# Side-chain swaps in a minibinder against a YlxR domain protein

The starting design is a helical minibinder of 88 residues, modelled against a YlxR domain-containing protein from Chloroflexota. None of these binders has been made or assayed; the structures and binding effects alike are predictions.

Target sequence: MPKNRHVPERSCVACGAKMPKSQLVRIVRTGQGPIIVDISGRESGRGAYLCHIPECWDRALGKGALERSFKQALSAQDLGTVQTYYESNIAPPATAP

Starting design: SEEERERQARLLERRILAAIREYRRTGRFSRRAILAVFMMTPEAYERFRAAGWSDAQIFEYLFERRERFFSRREFERLMRRLRRVLAQ

Modelled complex:
């Protein structure tokens, strides 16, 4: 299948790596509203992008990379939204019981 | 906000209860239900499966990580229902 020749690139806010934005997770702040994980890529607002790498999410959640990108503190509920996505989709699975 | 937490809780509760009803009828959680309930990517699901997790184990594990969306009483009630069907 032909590929899109003009796929925009973005940088991960944690590690700085540049890659097509389709290979990153987009996190968006909807105006002055809540942070969401933008699965479709269609949400309006300022976006921050993260690799699928757990270490980048640790920096985003624990070391303030996401807050620096949005230039604003994140509420506990916003951090919970990001944490929940991390736990389901990014964190390596624990050993099966 | 409290309104956002409540909306997230009601949606998640509805999806959990629907999945439990399906489990009672069929004896399993479908892949599609797991992905929908937990907003899980197919790639993440396959990583759990490759690591030896059953669908029931994945469902219970990920639901445990959603405690923050519920009051203690609500969460304990839902967890009891889930564990009861898994024990059958």
């Amino acid at each position: 299948m032909p590929k899109n020749r003009h796929v925009p690139e973005r940088s991960c806010v944690a590690c700085g790596a540049k890659m097509p934005k389709s290979q990153l997770v987009r996190i968006v702040r909807t105006g002055q509203g809540p942070i969401i994980v933008d699965i479709s890529g269609r949400e309006s607002g300022r976006g921050a992008y993260l690799c699928h790498i757990p270490e980048c999410w640790d920096r985003a959640l624990g070391k303030g990379a996401l807050e620096r990108s949005f230039k604003q503190a994140l509420s506990a509920q916003d951090l919970g939204t990001v944490q929940t996505y991390y736990e389901s989709n990014i964190a390596p699975p624990a050993t099966a019981p | 906000s409290e309104e956002e937490r409540e909306r997230q809780a009601r949606l998640l509760e509805r999806r959990i209860l629907a999945a439990i009803r399906e489990y009672r009828r069929t004896g399993r959680f479908s892949r599609r239900a797991i992905l929908a309930v937990f907003m899980m990517t197919p790639e993440a699901y396959e990583r759990f499966r490759a690591a030896g997790w059953s669908d029931a184990q994945i469902f219970e594990y990920l639901f445990e990580r959603r405690e923050r969306f519920f009051s203690r009483r609500e969460f304990e009630r839902l967890m009891r229902r889930l564990r009861r069907v898994l024990a059958q």

The binder lies along the target's last helix and the tail beyond it. Its loop residues Met39 and Thr41 hydrogen-bond through their backbones to target Asn89, which also meets Ala44 and Arg47 of the binder's third helix. Binder Arg47 and Phe48 rest against target Pro93, while binder Trp53 follows the tail from Ala94 to Pro97. The binder's fourth helix covers the target from Gly80 to Ser88, with its Arg68 forming a salt bridge to target Glu87.

Each step alters the current lead, meaning the best design so far, and all swaps are in the binder.

## 1. Position 38

With histidine in place of Phe38, in the second helix, computed binding goes down. The phenylalanine only grazes target Ser88, yet the variant cannot be placed reliably on the target. So faint a contact explains little, although a more polar ring may disturb the binder's own packing. Phe38 stays.

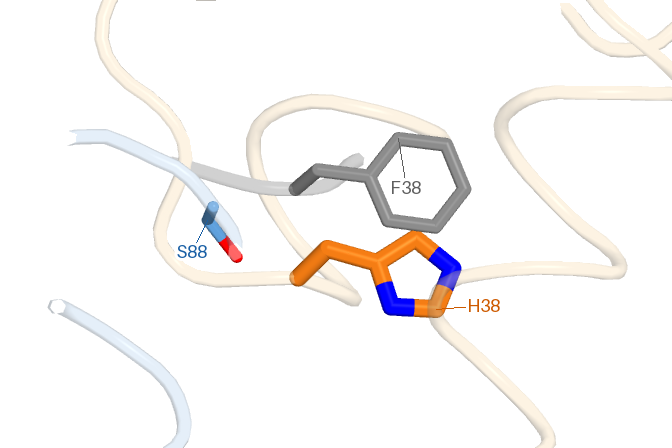
Histidine (orange) in place of Phe38 (gray), with target Ser88 (blue). These views use one predicted model apiece and draw its polar contacts as dashes; some don't hold up in repeat predictions, and the text doesn't count them.

## 2. Position 87

Serine in place of Ala87, in the fifth helix, leaves computed binding about level. Neither residue keeps a lasting contact with the target, so the added hydroxyl has no evident partner there. The starting design remains the current lead.

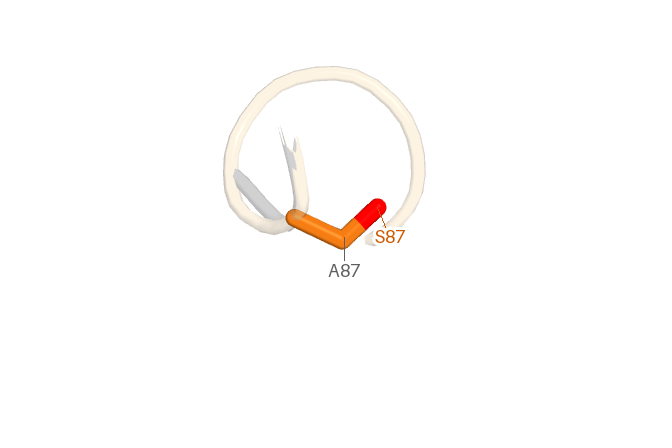
Serine in place of Ala87, with the old binder overlaid on the new and no target residue near enough to draw.

## 3. Position 44

Computed binding goes up with glycine in place of Ala44, in the third helix. Alanine sits against target Asn89, whereas glycine only brushes it and Ser88. Farther away, binder Ser1 gains a backbone hydrogen bond with target Gln32, and binder Arg5 settles against target Pro34, albeit near the like-charged target Arg29. The fourth helix gives up contacts with target Thr84, Glu87 and Ser88. Removing the methyl group may let the binder shift and engage its N-terminal end. Gly44 is carried forward.

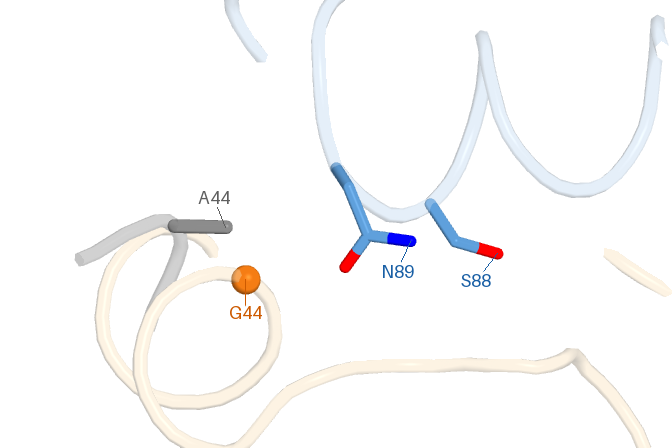
Glycine in place of Ala44, with target Ser88 and Asn89.

## 4. Position 4

Tyrosine in place of Glu4, in the first helix, sends computed binding sharply down. Both side chains lie against target Pro34, but binder Ser1 and Arg5 lose the contacts they have just gained. New contacts from binder Arg47 to target Ile90 and from binder Arg66 to target Ser88 do not compensate. The bulky ring plausibly displaces the start of the helix, and Glu4 is kept.

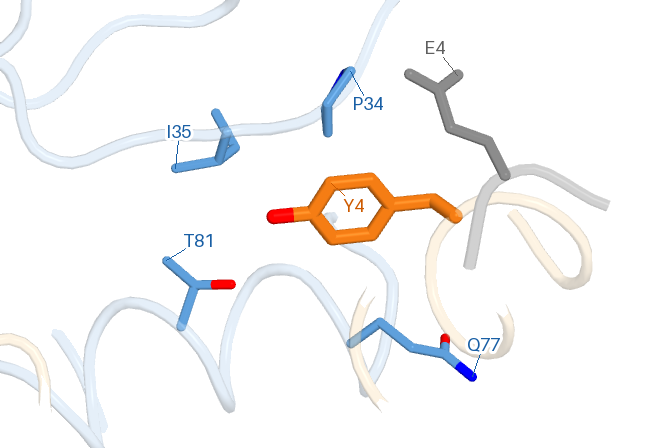
Tyrosine in place of Glu4, with the old binder overlaid on the new, beside target Pro34, Ile35, Gln77 and Thr81.

## 5. Position 51

This step puts arginine in place of Ala51, in the third helix, and computed binding goes down steeply. Alanine shares a backbone hydrogen bond with target Ala96, while the variant finds no dependable seat. Arginine could in principle make the same bond, so its size or positive charge may be responsible. The swap is discarded.

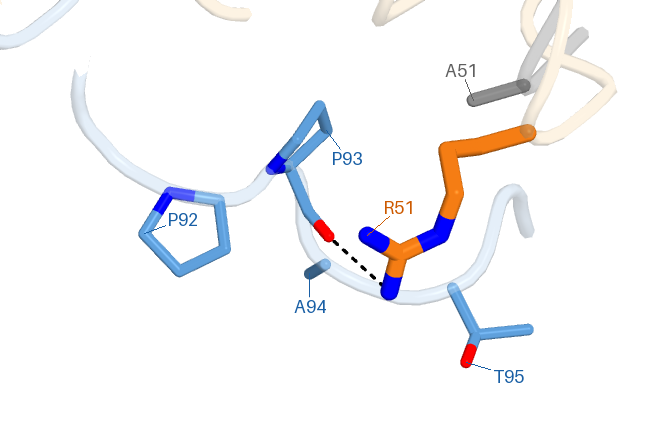
Arginine in place of Ala51, with target Pro92, Pro93, Ala94 and Thr95.

## 6. Position 53

With threonine in place of Trp53, in the loop after the third helix, computed binding goes far down. The tryptophan hydrogen-bonds to the backbone of target Ala94 and presses against Ala94 and Ala96; without it, the binder's placement is uncertain. A tail of small residues leaves its backbone exposed, which probably suits a broad indole ring with an NH donor better than a short, branched side chain. Trp53 stays.

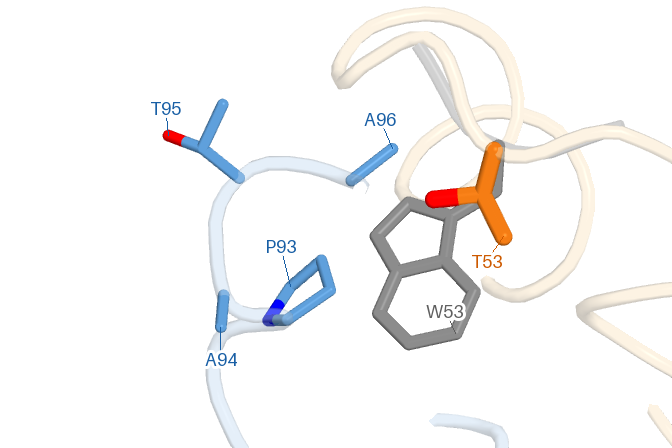
Threonine in place of Trp53, overlaid on the earlier pose, with target Pro93 through Ala96.

## 7. Position 51

Glutamate in place of Ala51 takes computed binding up. The backbone bond to target Ala96 survives and the residue now reaches target Pro93, although binder Trp53 stops packing against target Ala94. Glutamate's methylene groups may suit the proline ring, but length cannot be the whole reason, since arginine is long too. Charge or shape may separate them, though no salt bridge appears. Glu51 joins Gly44 in the current lead.

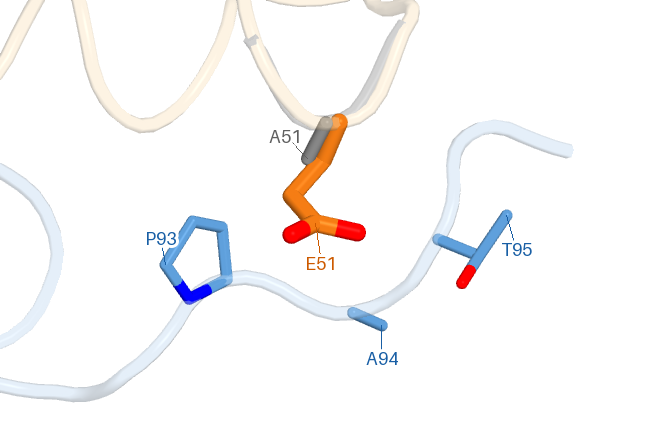
Glutamate in place of Ala51, with target Pro93, Ala94 and Thr95.

## 8. Position 39

Glutamine in place of Met39, in the loop after the second helix, brings computed binding down by a wide margin. The backbone bond to target Asn89 remains, but methionine's packing against target Thr81 and Thr84 disappears. The first helix also loosens: binder Arg5 lets go of target Ser75, and binder Gln8 of target Pro34 and Gln77. In this background, a polar amide seems a poor substitute for a flexible nonpolar chain. Met39 is retained.

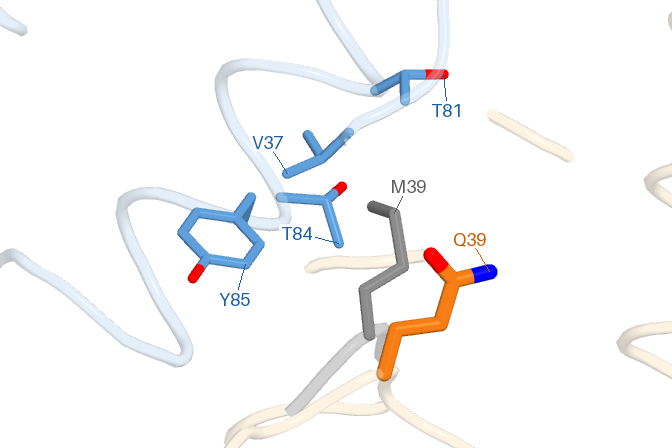
Glutamine in place of Met39, with target Val37, Thr81, Thr84 and Tyr85.

## 9. Position 57

With aspartate in place of Gln57, in the fourth helix, computed binding goes down heavily. Glutamine merely skims target Ala96 and Pro97, yet the variant has no well-defined position on the target. These contacts do not explain so large a loss. The current lead is unchanged.

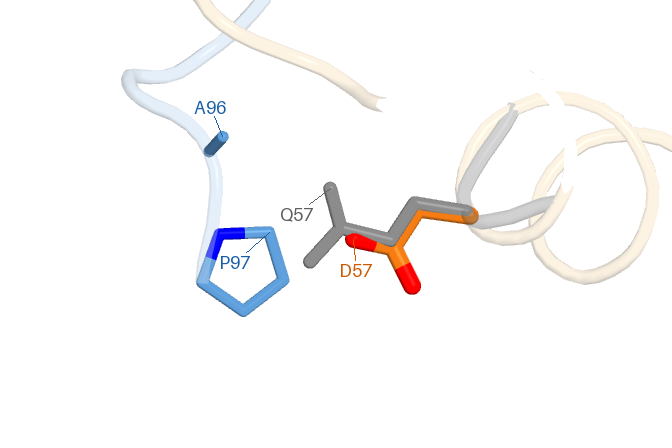
Aspartate in place of Gln57, overlaid on the earlier pose, with target Ala96 and Pro97.

## 10. Position 48

Tryptophan in place of Phe48, in the third helix, moves computed binding down. Phenylalanine lies against target Ser88 and Pro93. Tryptophan keeps Pro93, reaches target Pro92 and hydrogen-bonds to the Ser88 backbone. These apparently useful contacts do not account for the decline, which may reflect a cost of accommodating the larger ring. Phe48 is retained.

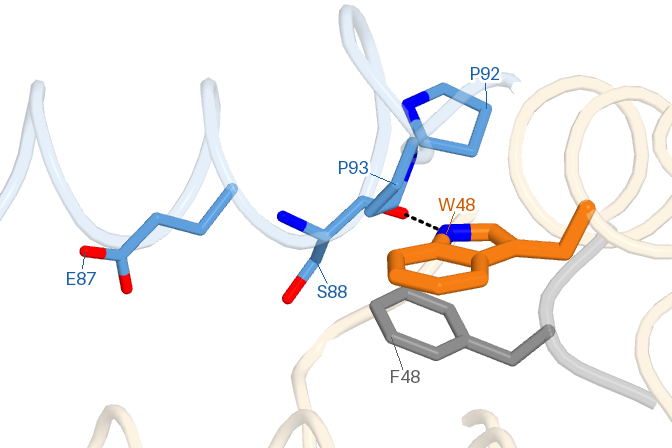
Tryptophan in place of Phe48, with target Glu87, Ser88, Pro92 and Pro93.

## 11. Positions 5, 39 and 79

This step combines tyrosine in place of Arg5, glutamine in place of Met39 and glutamate in place of Met79, and computed binding goes up. Arg5 forms a salt bridge with target Asp78 but sits close to the positive target Arg29. Tyrosine removes that pairing of like charges, hydrogen-bonds to Asp78 and spreads its ring across target Gly33, Pro34, Ser75, Gln77 and Asp78.

Binder Gln39 again lacks methionine's packing, but now hydrogen-bonds to the backbone of target Thr81. Position 79, in the fifth helix, has no persistent target contact before or after. Tyrosine is a plausible contributor, but no swap is isolated in this background. All three are carried forward, including one that is harmful alone.

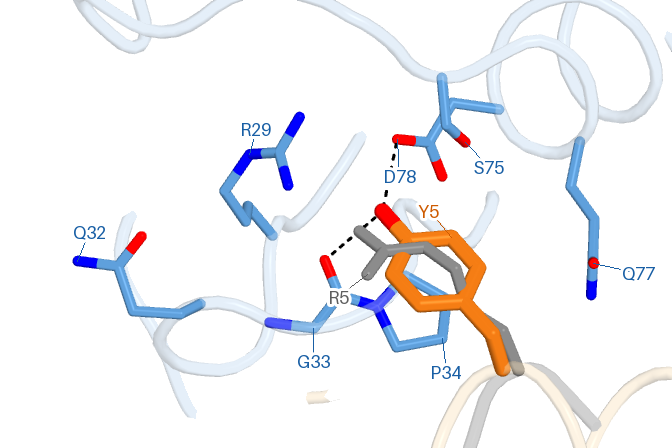
Tyrosine in place of Arg5, with target Arg29, Gly33, Pro34, Ser75, Gln77 and Asp78.

## 12. Positions 5, 48 and 51

With arginine in place of Tyr5, tryptophan in place of Phe48 and alanine in place of Glu51, computed binding goes down. Arginine recovers the salt bridge to target Asp78, but loses tyrosine's broad packing and again approaches target Arg29. Tryptophan bonds to the backbone of target Ser88, and alanine, like glutamate, touches target Pro93. The contacts change most at position 5, although any of the swaps could contribute. None is kept.

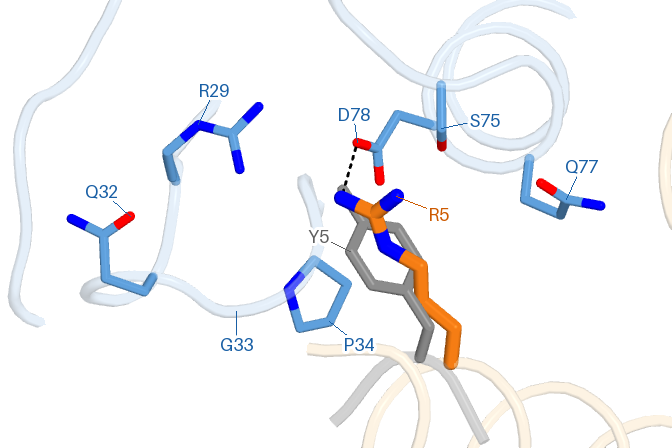
Arginine in place of Tyr5, with target Arg29, Gly33, Pro34, Ser75, Gln77 and Asp78.

## 13. Positions 5, 62 and 69

Aspartate in place of Tyr5, together with tyrosine in place of both Leu62 and Phe69, drives computed binding far down. In the current lead's fourth helix, Leu62 rests on target Glu87, and Phe69 on target Gln77, Gly80 and Thr81. The variant adopts no trustworthy arrangement. Aspartate would remove the ring at position 5 and bring a negative charge near target Asp78, while the new hydroxyls might be awkward to bury. These effects cannot be separated, and all three swaps are dropped.

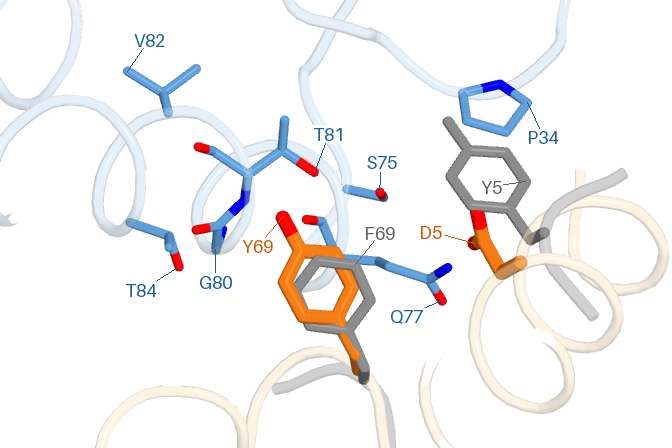
Aspartate in place of Tyr5 and tyrosine in place of Phe69, overlaid on the earlier pose, with target Pro34, Ser75, Gln77, Gly80 and Thr81.

## 14. Positions 48, 63 and 70

Given tryptophan in place of Phe48, leucine in place of Phe63 and methionine in place of Phe70, computed binding goes up. Tryptophan again bonds to the backbone of target Ser88 and lies against target Pro93. Positions 63 and 70, in the fourth helix and the following loop, hold no regular target contact in either form, but their neighbours find new partners. Binder Arg66 shifts its packing from target Thr84 to Gly80, and binder Phe69 leaves target Gln77 for Leu79 and Gln83. Binder Tyr5 loses touch with target Ser75.

Since both earlier Trp48 variants lower computed binding, replacing the phenylalanines at 63 and 70 may allow repacking that accommodates the indole. All three swaps enter the current lead.

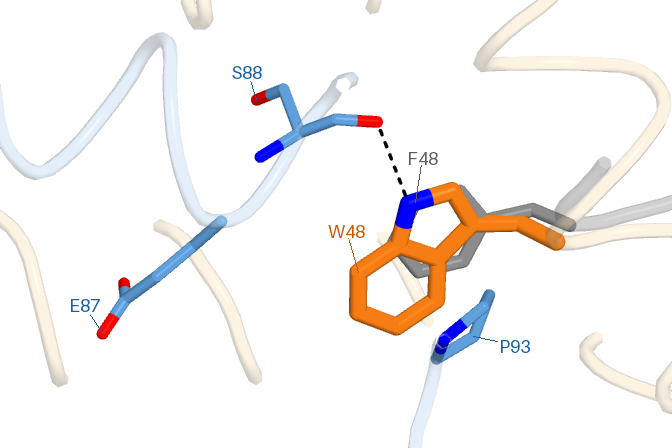
Tryptophan in place of Phe48, with target Glu87, Ser88 and Pro93.

## 15. Positions 41, 51 and 65

Isoleucine in place of Thr41, proline in place of Glu51 and isoleucine in place of Arg65 together send computed binding steeply down. The original residues respectively hydrogen-bond to target Asn89, touch target Pro93 and form a salt bridge with target Glu87; the variant cannot be positioned with confidence. Isoleucine's side chain can make neither polar interaction, and proline may distort the third helix, so each swap is a possible cause. All are discarded.

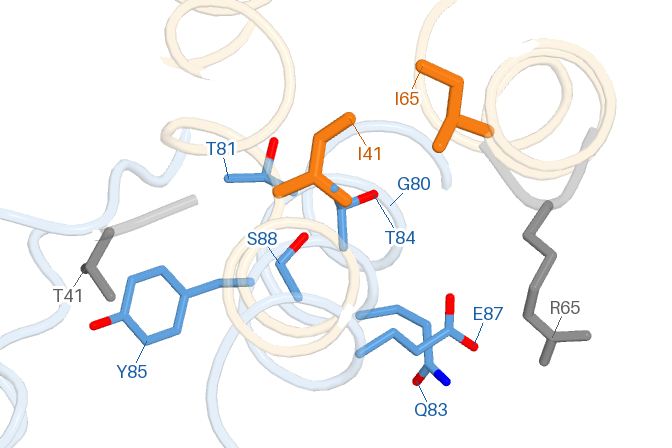
Isoleucine in place of both Thr41 and Arg65, overlaid on the earlier pose, with target Thr84, Tyr85, Glu87 and Ser88.

## 16. Position 40

With valine in place of Met40, computed binding goes down sharply. Methionine leans on target Ser88 from between the loop residues that bond to target Asn89, and the variant has no reliable binding geometry. A shorter, branched side chain may fail to support this loop. Met40 stays.

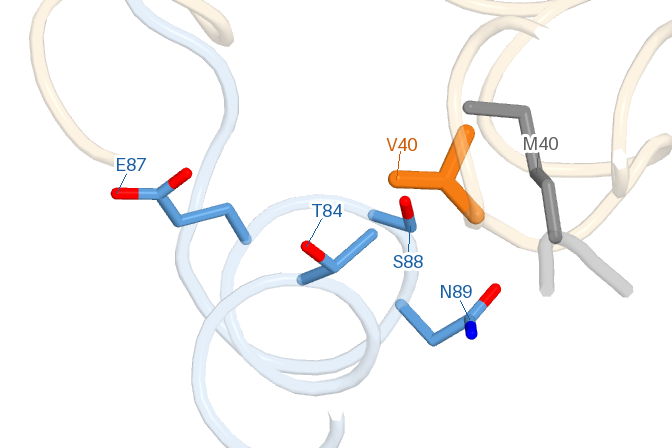
Valine in place of Met40, overlaid on the earlier pose, with target Thr84, Glu87, Ser88 and Asn89.

## 17. Position 74

Isoleucine in place of Glu74, in the fifth helix, leaves computed binding essentially unchanged. Either residue only grazes target Gln77, so a nonpolar side chain probably has little to bury itself against. Binder Tyr5 loses its bond to the backbone of target Gly33 without evident cost. The swap is not adopted.

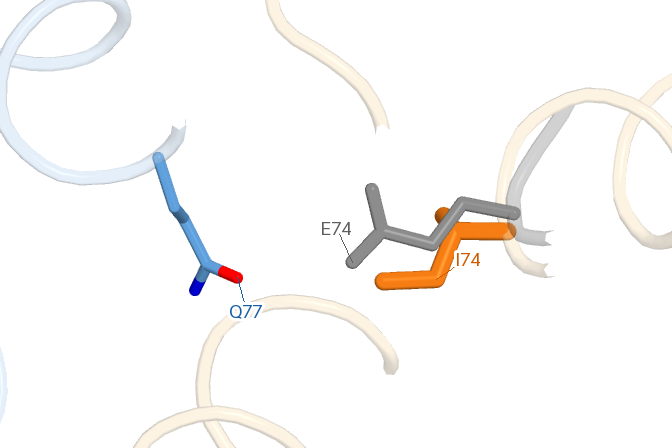
Isoleucine in place of Glu74, with target Gln77.

## 18. Position 40

Alanine in place of Met40 takes computed binding far down. Where methionine meets target Ser88, alanine offers only a methyl group, and the binder's placement again becomes uncertain. Because alanine is unbranched, lost length and packing fit both results at this position better than valine's branching does. Met40 is kept.

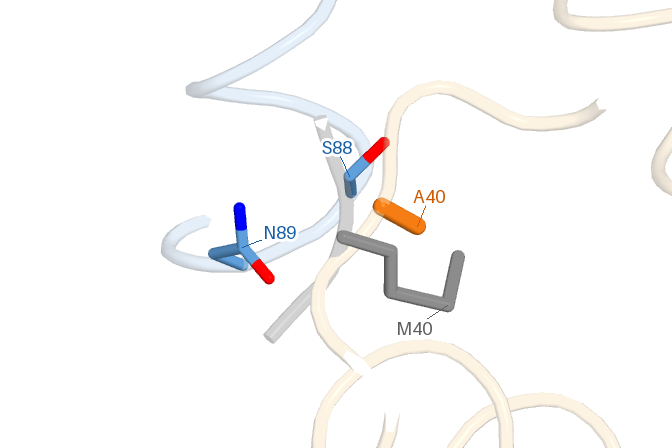
Alanine in place of Met40, overlaid on the earlier pose, with target Ser88 and Asn89.

## The resulting design

The best design is the one from step 14, with computed binding far above that of the start and a confidently predicted interface. It carries Tyr5, Gln39, Gly44, Trp48, Glu51, Leu63, Met70 and Glu79.

Final design: SEEEYERQARLLERRILAAIREYRRTGRFSRRAILAVFQMTPEGYERWRAEGWSDAQIFEYLLERRERFMSRREFERLERRLRRVLAQ

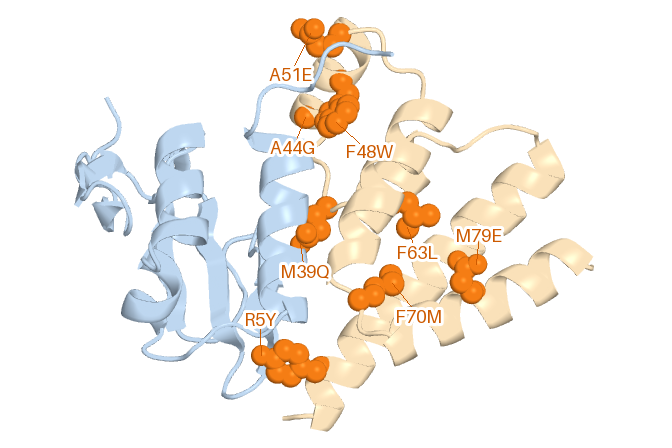
The final complex, with the target pale blue, the binder pale orange and the side chains that differ from the start as orange spheres.

## What this target wants from a binder

The predictions favor a binder that holds the target's last helix, its tail and the patch around Pro34 and Asp78 together. At the centre, binder positions 38 to 41 offer backbone hydrogen bonds to target Ser88 and Asn89, with phenylalanine preferred at 38, a long nonpolar methionine at 40 and glycine nearby at 44. Binder Thr41 and Arg65 supply polar partners for target Asn89 and Glu87, although neither is varied alone.

Along the tail, the predictions favor tryptophan at binder position 53 and glutamate at 51, with Arg47 and an aromatic residue at 48 covering target Pro93. At the other end, they favor designs with binder Glu4 and Tyr5, whose neutral ring packs broadly and can hydrogen-bond to both target Arg29 and Asp78. Binder Gln39 and Trp48 are favored only alongside their companion swaps.

The modelled results argue against tyrosine at binder position 4, histidine at 38, short side chains at 40 or 53, arginine at 51 and aspartate at 57. Less directly, they also disfavor charged residues at 5 and isoleucine at 41 and 65. The single swaps at 74 and 87, at or beyond the edge of the interface, make little predicted difference.